# Side-chain replacements in an antibody Fv against Holliday junction resolvase

Our target is Holliday junction resolvase, represented by this sequence: MRTVRFTVPGPPKGKARARTVRTRGGQTFSYTPEGTVLYENLIKISFSQTGERPFRAEEYLRVTIMAYYPVPKSTSKKKATEMVAGYIRPAKKPDIDNVIKSILDALNGVAYHDDTQVIAVTAEKRYGAEARVEVEISEI

Here is our starting Fv, with each chain numbered sequentially: VH: QVQLVQSGAEVKKPGASVKVSCKASGYNFTSHIMHWVRQAPGQGLEWMGYIYAQLGKIKYNEKFKGKATMTSDTSASTAYMELSSLRSDDTAVYYCARDESLDGYFDYWGQGTTVTVSS VL: DIVMTQSPSTLSASVGDRVTITCKASQSIGDDLAWYQQKPGKAPKLLISDADDLESGVPSRFSGSGSGTEFTLTISSLQPDDFATYFCQQYVEPPLTFGQGTKLEIK

Predicted starting complex, target first:
């Protein structure tokens, strides 16, 4: 069974919905926040840098996501060690479901044909010395 | 420890150029966006643009297109901003600022570089 | 461009006071608002993101609220270290824009 692994560098980011804004003239526009676009591109490039071919449209896929959150700036050395070791977990934003959505949506047409092929997802929040998201995609 | 250390103050005549540096340490330089923000004397903060080395992306505030040129040296973990054709109204403190989460707010700032343009 | 307007421009207060600074956006920004503190000769320091999310290491006497177009920064019991200039900033879209600042002075 084929497995592809890659790392998205930087803090985990959730997918923001398209925003609707009202101009001074009273008109409204919908747009995707720039940070969401940048993070989606980062996910795509992170997969592409593996050199792996996309999974085939008929394949059933499992995705495993490990989200490593940055240790807060004012954290003691002792507490930071406990956080990285997993004794303290990140109970903070972004929520894990938003991280899952950002990863799966960004990989549409890149790692696989459509994220409807993803039939199983496992995801976990941890603190890490280096903030990142580790992604594994496996054929079932 | 995340640190952003900027180059020292500059005094320039109108028409000259200046290149401000911002050396980052304590994190992976390419994985975060570096922004530039200016503060003219007695005035507020004004966003100038950003560089995102991981994607090779640069975005300028339209106000500063043609005035500012942003570059980076990833091997030196250093961002640069060059200001050309300096005028007296370019006198300001110029900050580099890190955007950790790609959201557009800044968790660490450099100490600032004062650029004074006078005849 | 989204215009951010702060009020008041200057606020005089005493240690122990509860102070409130407001920030108004020219259009809805959801909760994509940050607050910064700046002391003379120093770079700004991040206090709050997402309108109400206190940055790690910032004293709990600071709080933020609001959404859409109106936001507030509250200091529940003013300390000597809190005399500074405060800026709000929107990050819903470029160009990223700041309020003009609120100078908090000792009375």
């Amino acid at each position: 069974m084929r497995t592809v692994r890659f790392t998205v560098p930087g803090p985990p980011k959730g997918k923001a919905r398209a925003r609707t804004v009202r101009t001074r003239g009273g008109q409204t526009f919908s747009y995707t926040p720039e940070g969401t676009v940048l993070y989606e591109n980062l996910i795509k490039i992170s997969f592409s840098q593996t050199g792996e071919r996309p999974f085939r449209a008929e394949e059933y896929l499992r995705v495993t996501i490990m989200a490593y959150y940055p240790v807060p700036k004012s954290t003691s050395k002792k507490k930071a060690t406990e956080m990285v070791a997993g004794y303290i977990r990140p109970a903070k934003k972004p929520d894990i479901d938003n991280v899952i959505k950002s990863i799966l949506d960004a990989l549409n047409g890149v790692a696989y044909h459509d994220d409807t092929q993803v039939i199983a997802v496992t995801a976990e929040k941890r603190y890490g010395a280096e903030a990142r998201v580790e992604v594994e995609i496996s054929e079932i | 420890q995340v640190q952003l250390v900027q180059s020292g103050a500059e005094v320039k005549k109108p028409g000259a150029s200046v290149k401000v540096s911002c050396k980052a340490s304590g994190y992976n330089f390419t994985s975060h966006i570096m922004h530039w923000v200016r503060q003219a004397p007695g005035q507020g903060l004004e966003w100038m643009g950003y560089i995102y080395a991981q994607l090779g992306k640069i975005k300028y505030n339209e106000k500063f297109k043609g005035k500012a040129t942003m570059t980076s040296d990833t091997s030196a973990s250093t961002a640069y901003m060059e200001l050309s054709s300096l005028r007296s109204d370019d006198t300001a403190v110029y900050y580099c600022a890190r955007d950790e989460s790609l959201d557009g707010y800044f968790d660490y700032w450099g100490q600032g570089t004062t650029v004074t343009v006078s005849s | 461009d989204i215009v951010m307007t702060q009020s008041p421009s200057t606020l005089s207060a005493s240690v122990g006071d509860r102070v409130t600074i407001t920030c108004k956006a020219s259009q809805s920004i959801g909760d994509d608002l940050a607050w910064y503190q700046q002391k003379p000769g120093k770079a700004p320091k991040l206090l709050i993101s997402d309108a109400d999310d206190l940055e790690s290491g910032v004293p709990s006497r600071f709080s933020g609220s609001g959404s859409g177009t109106e936001f507030t920064l509250t200091i529940s019991s003013l300390q000597p270290d809190d005399f500074a200039t405060y800026f709000c900033q929107q990050y819903v879209e470029p160009p990223l824009t700041f309020g003009q600042g609120t100078k908090l002075e000792i009375k």

All the structures are predicted, and every verdict on binding is computed from their interfaces rather than measured.

## 1. VH N28T

We begin in CDR-H1 with VH N28T, and predicted affinity stays about level. The asparagine only grazes target E130, whereas threonine forms a hydrogen bond with it. That bond brings no evident advantage, so we keep the starting design.

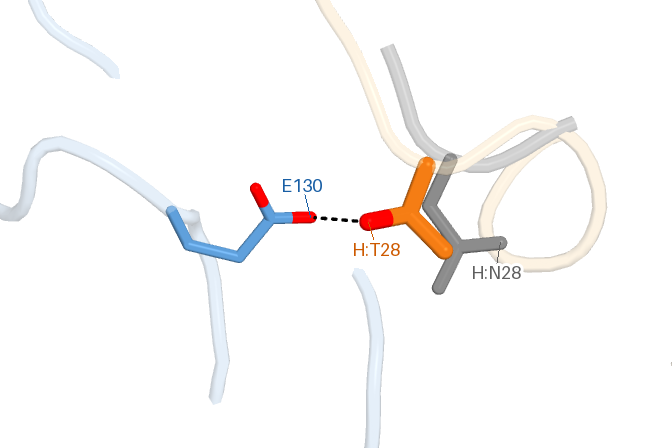
VH N28T beside target E130, with the old side chain gray, the new one orange and the target blue. In every panel, a dashed line is a polar contact in that particular model; only those that persist from model to model count as bonds in the text.

## 2. VH G104F

Next, VH G104F in CDR-H3 is predicted to boost binding. Glycine has no lasting contact with the target, but the phenylalanine ring lies against the helical target residues E34 and L38, probably covering surface that was left open. VL E93 also gains a hydrogen bond to target Y31. We carry this replacement forward.

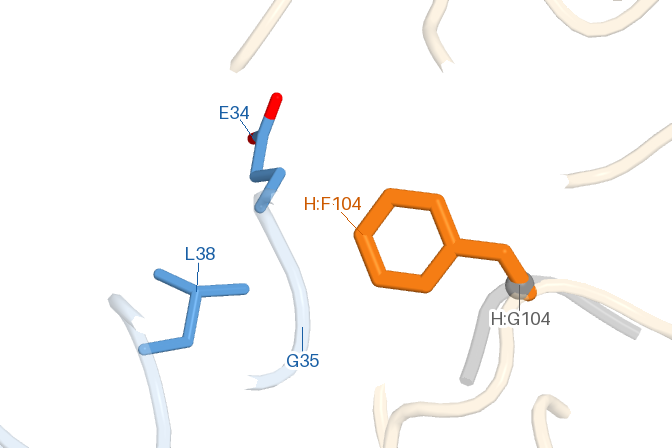
VH G104F with target E34, G35 and L38.

## 3. VH L102F

In the same loop, VH L102F leaves predicted binding essentially unchanged. Both residues touch target K13 and Y39 and make a backbone hydrogen bond to K13. The ring also reaches target G35, while VH I33, Y50 and K57 take over from VH L55 against target L38. The contacts shift without a clear gain, and leucine stays.

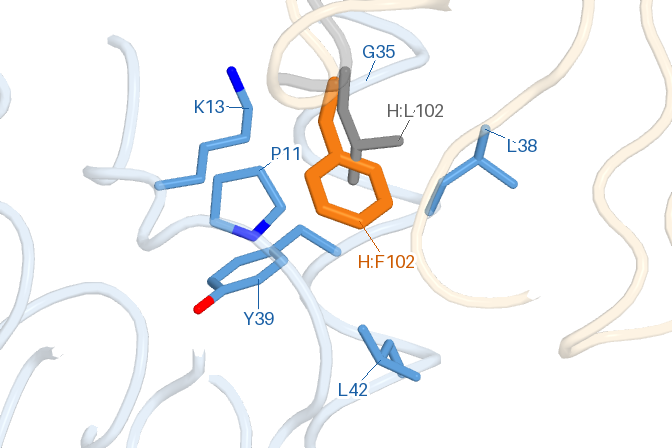
VH L102F among target P11, K13, G35, L38 and Y39.

## 4. VH F104D

With VH F104D, predicted affinity decreases relative to the best design so far. We lose the ring's packing against target E34 and L38, and we put a negative charge beside that same glutamate. Lost packing and repulsion probably both contribute. We keep phenylalanine.

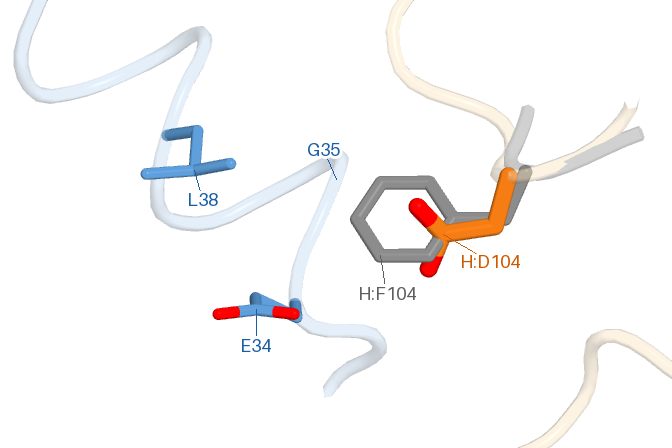
VH F104D near target E34, G35 and L38.

## 5. VH D103Q

One position earlier, VH D103Q is predicted to diminish binding. Aspartate forms a salt bridge with target K13, while neutral glutamine hardly meets the lysine. VH D107 trades its backbone hydrogen bond to target K73 for a salt bridge, but that apparently cannot offset the lost charge pair. Aspartate remains.

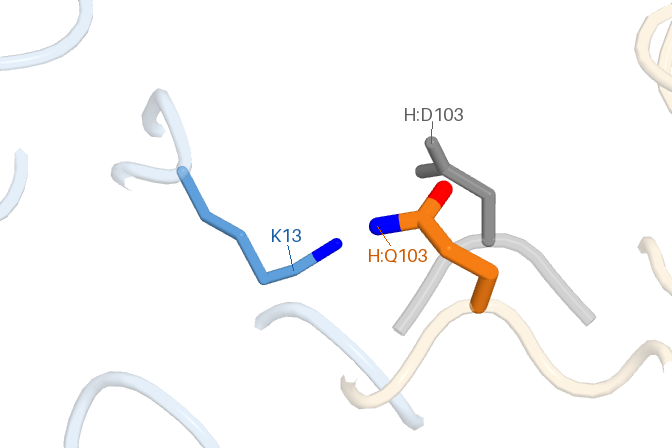
VH D103Q beside target K13.

## 6. VH Q54Y

Now we turn to CDR-H2, where VH Q54Y makes little difference to predicted affinity. Tyrosine keeps glutamine's contacts with target P9 and L42 and adds a hydrogen bond to target Q49. Notice that, as in the first round, an extra hydrogen bond need not improve a design. We stay with glutamine.

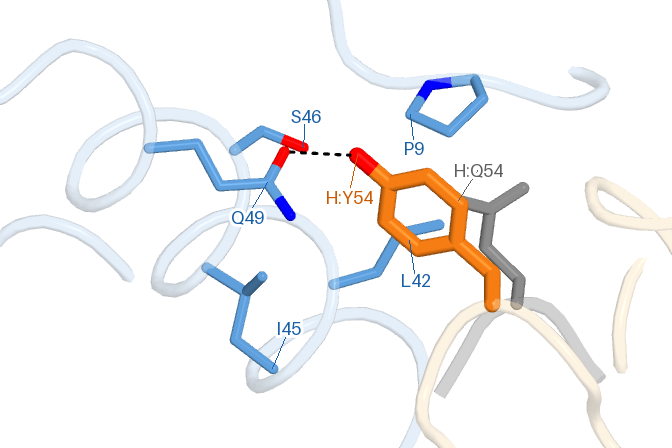
VH Q54Y with target P9, L42, I45 and Q49.

## 7. VH L55V

Next door, we try VH L55V, and predicted affinity decreases. Leucine rests against L38 and L42 on the target helix, whereas valine touches L42 and I45. Both side chains are hydrophobic, so valine may simply be too small to cover this patch as well. Leucine keeps its place.

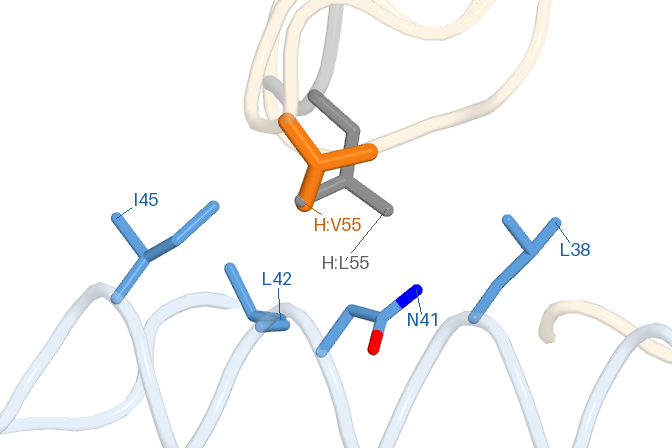
VH L55V alongside target L38, N41, L42 and I45.

## 8. VH L102Y

Back in CDR-H3, the replacement VH L102Y is predicted to diminish binding. Tyrosine still meets target K13 and Y39, adds contact with P11 and hydrogen-bonds to the target backbone at P9. However, leucine's backbone hydrogen bond to K13 disappears. Accommodating the hydroxyl may pull the loop out of position, and we set this variant aside.

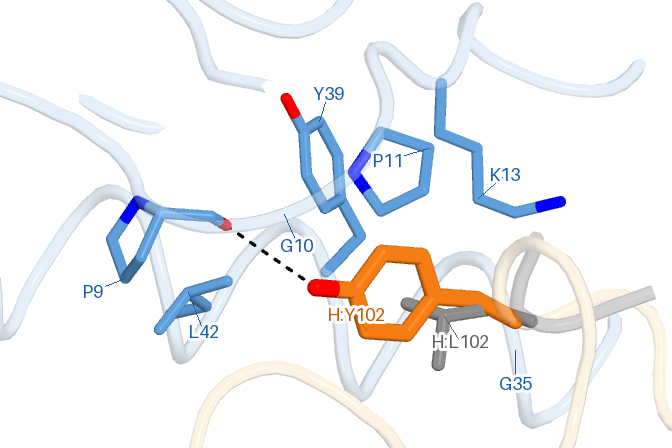
VH L102Y among target P9, P11, K13 and Y39.

## 9. VH Y108K

At the end of CDR-H3, VH Y108K leaves predicted affinity about where it was. Tyrosine leans on target K73, while lysine finds no steady partner. Meanwhile, VH V2 comes against K73 and VH D107 forms a salt bridge with it, which may compensate. The best design so far is unchanged.

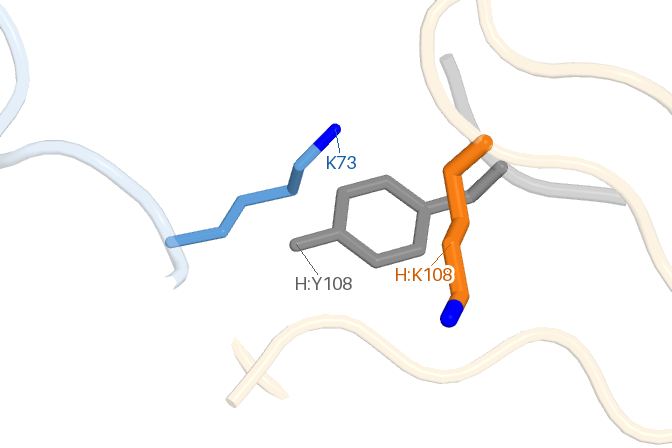
VH Y108K near target K73.

## 10. VH F104Y

What about adding a hydroxyl with VH F104Y? Predicted affinity decreases. The ring still contacts target E34 and L38, and it even gains a hydrogen bond to E34. But VH Y50 loses its packing against E34, and VL E93 loses its hydrogen bond to target Y31. The hydroxyl seems to cost more than it contributes, so phenylalanine stays.

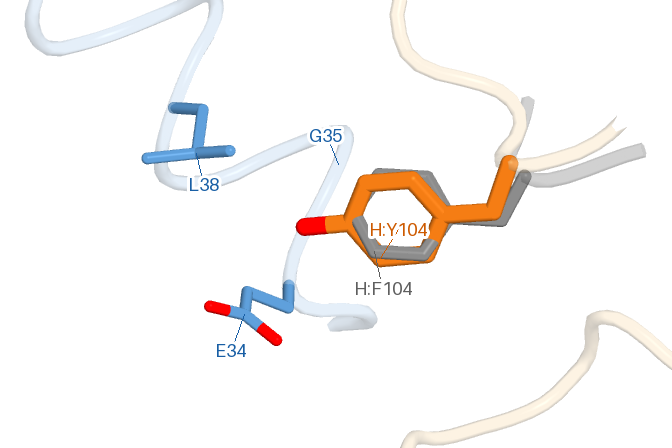
VH F104Y with target E34, G35 and L38.

## 11. VH Q54N

Shortening a CDR-H2 amide with VH Q54N has no clear effect on predicted binding. Glutamine touches target P9 and L42, while asparagine reaches only L42. Taken with the tyrosine result, this suggests a tolerant position. We leave glutamine in place.

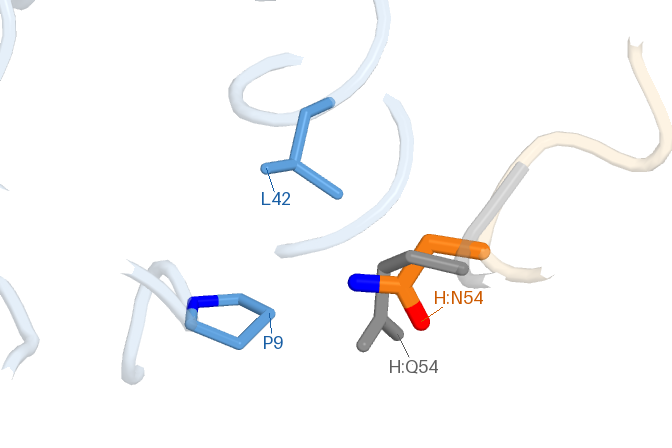
VH Q54N beside target P9 and L42.

## 12. VH H32Y

In CDR-H1 we now make VH H32Y, and predicted affinity increases. Both rings sit against target P11, so the direct contacts do not explain the gain. Tyrosine may offer proline a better aromatic face, and new contacts from VH S101 to target P11 and from VL S56 to target K73 may help. This becomes the best design so far.

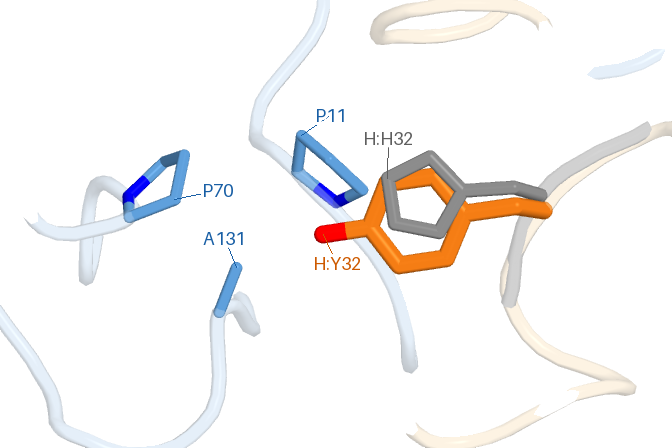
VH H32Y with target P11, P70 and A131.

## 13. VH L55I

On that background, VH L55I in CDR-H2 holds predicted affinity roughly steady. Leucine here contacts target L38, N41 and L42, while isoleucine contacts L42 and I45. Those are the same partners valine had, which suggests that hydrophobic bulk matters more than exactly which residues are touched. We continue with leucine.

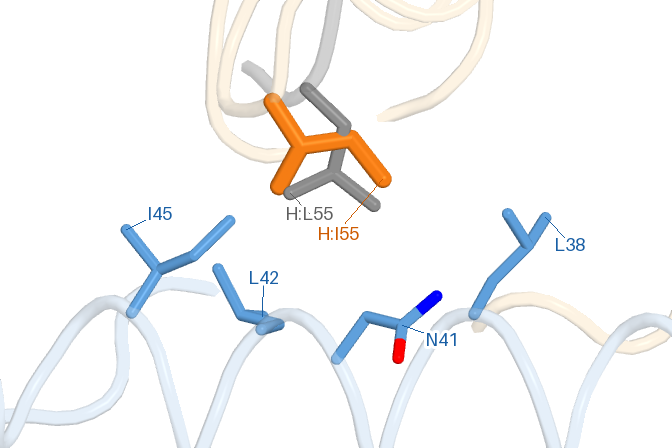
VH L55I alongside target L38, N41, L42 and I45.

## 14. VH L55Q

A polar replacement at the same position, VH L55Q, is predicted to diminish binding. Glutamine hydrogen-bonds to the backbone of target L38 but gives up leucine's packing along the helix. Farther away, VL S56 loses its hold on target K73. An amide appears poorly suited to this largely nonpolar patch, so we retain leucine.

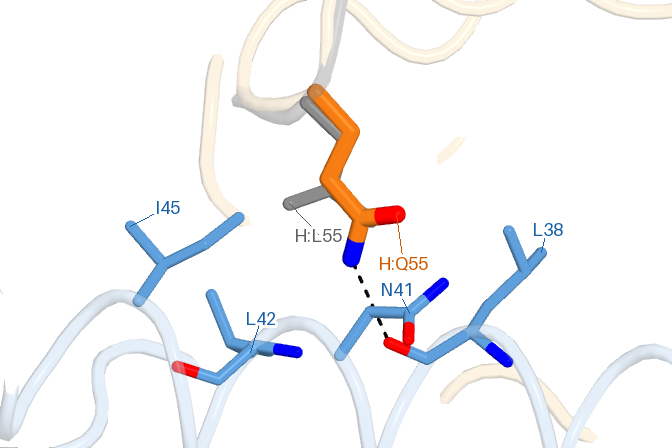
VH L55Q near target L38, N41, L42 and I45.

## 15. VH L102F

We return to VH L102F in CDR-H3, which is now predicted to boost binding. Phenylalanine preserves leucine's contacts with target K13 and Y39, including the backbone hydrogen bond, and exchanges target L38 for P11 and G35. We keep it.

Recall that this replacement was neutral in round 3. The only sequence difference since then is VH H32Y, and both rings now touch target P11. They may support each other around that proline, although the contacts alone cannot establish this.

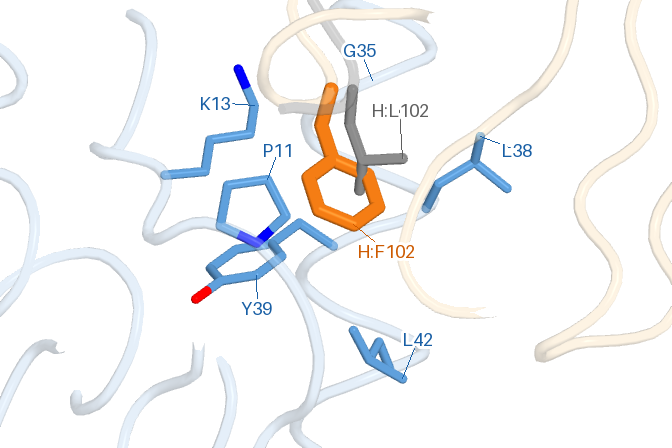
VH L102F among target P11, K13, G35, L38 and Y39.

## The final design and what the predictions favor

The best design overall combines VH H32Y, L102F and G104F, and its predicted binding is far better than that of the starting Fv.

Here is its sequence: VH: QVQLVQSGAEVKKPGASVKVSCKASGYNFTSYIMHWVRQAPGQGLEWMGYIYAQLGKIKYNEKFKGKATMTSDTSASTAYMELSSLRSDDTAVYYCARDESFDFYFDYWGQGTTVTVSS VL: DIVMTQSPSTLSASVGDRVTITCKASQSIGDDLAWYQQKPGKAPKLLISDADDLESGVPSRFSGSGSGTEFTLTISSLQPDDFATYFCQQYVEPPLTFGQGTKLEIK

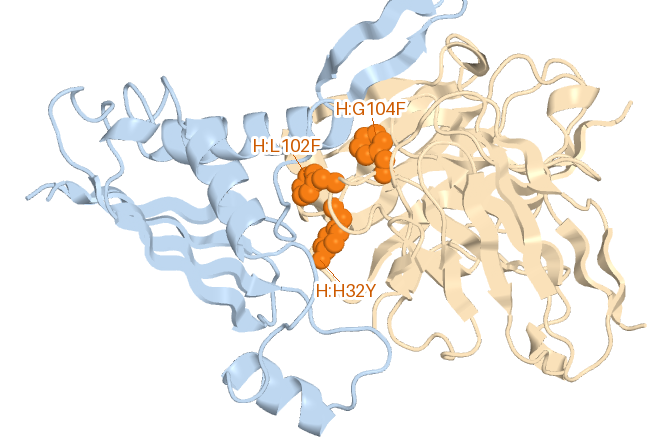
The whole final complex, with the target pale blue, the binder pale orange and the side chains that differ from the start as orange spheres.

So what does this target want? The predictions favor aromatic packing across the target's P11–K13 loop and the helical stretch from E34 to Y39. That means tyrosine at VH 32 against P11, together with phenylalanine at VH 102 spanning loop and helix, and phenylalanine at VH 104 over E34 and L38. Further along the helix, they favor leucine or isoleucine at VH 55, against target L42.

Around that packing, the charges are complementary. Aspartate is favored at VH 103, opposite target K13. The confidently modelled final interface also pairs VH K59 with target E34, VL D32 with target R19 and VL D53 with target K93, though no round tests those positions. VH 28, 54 and 108 tolerate the replacements tried.

Finally, the predictions argue against a smaller or polar side chain at VH 55, removing the charge at VH 103, and placing an acid at VH 104. They also disfavor tyrosine at VH 102 and 104, even though it makes a new hydrogen bond at each.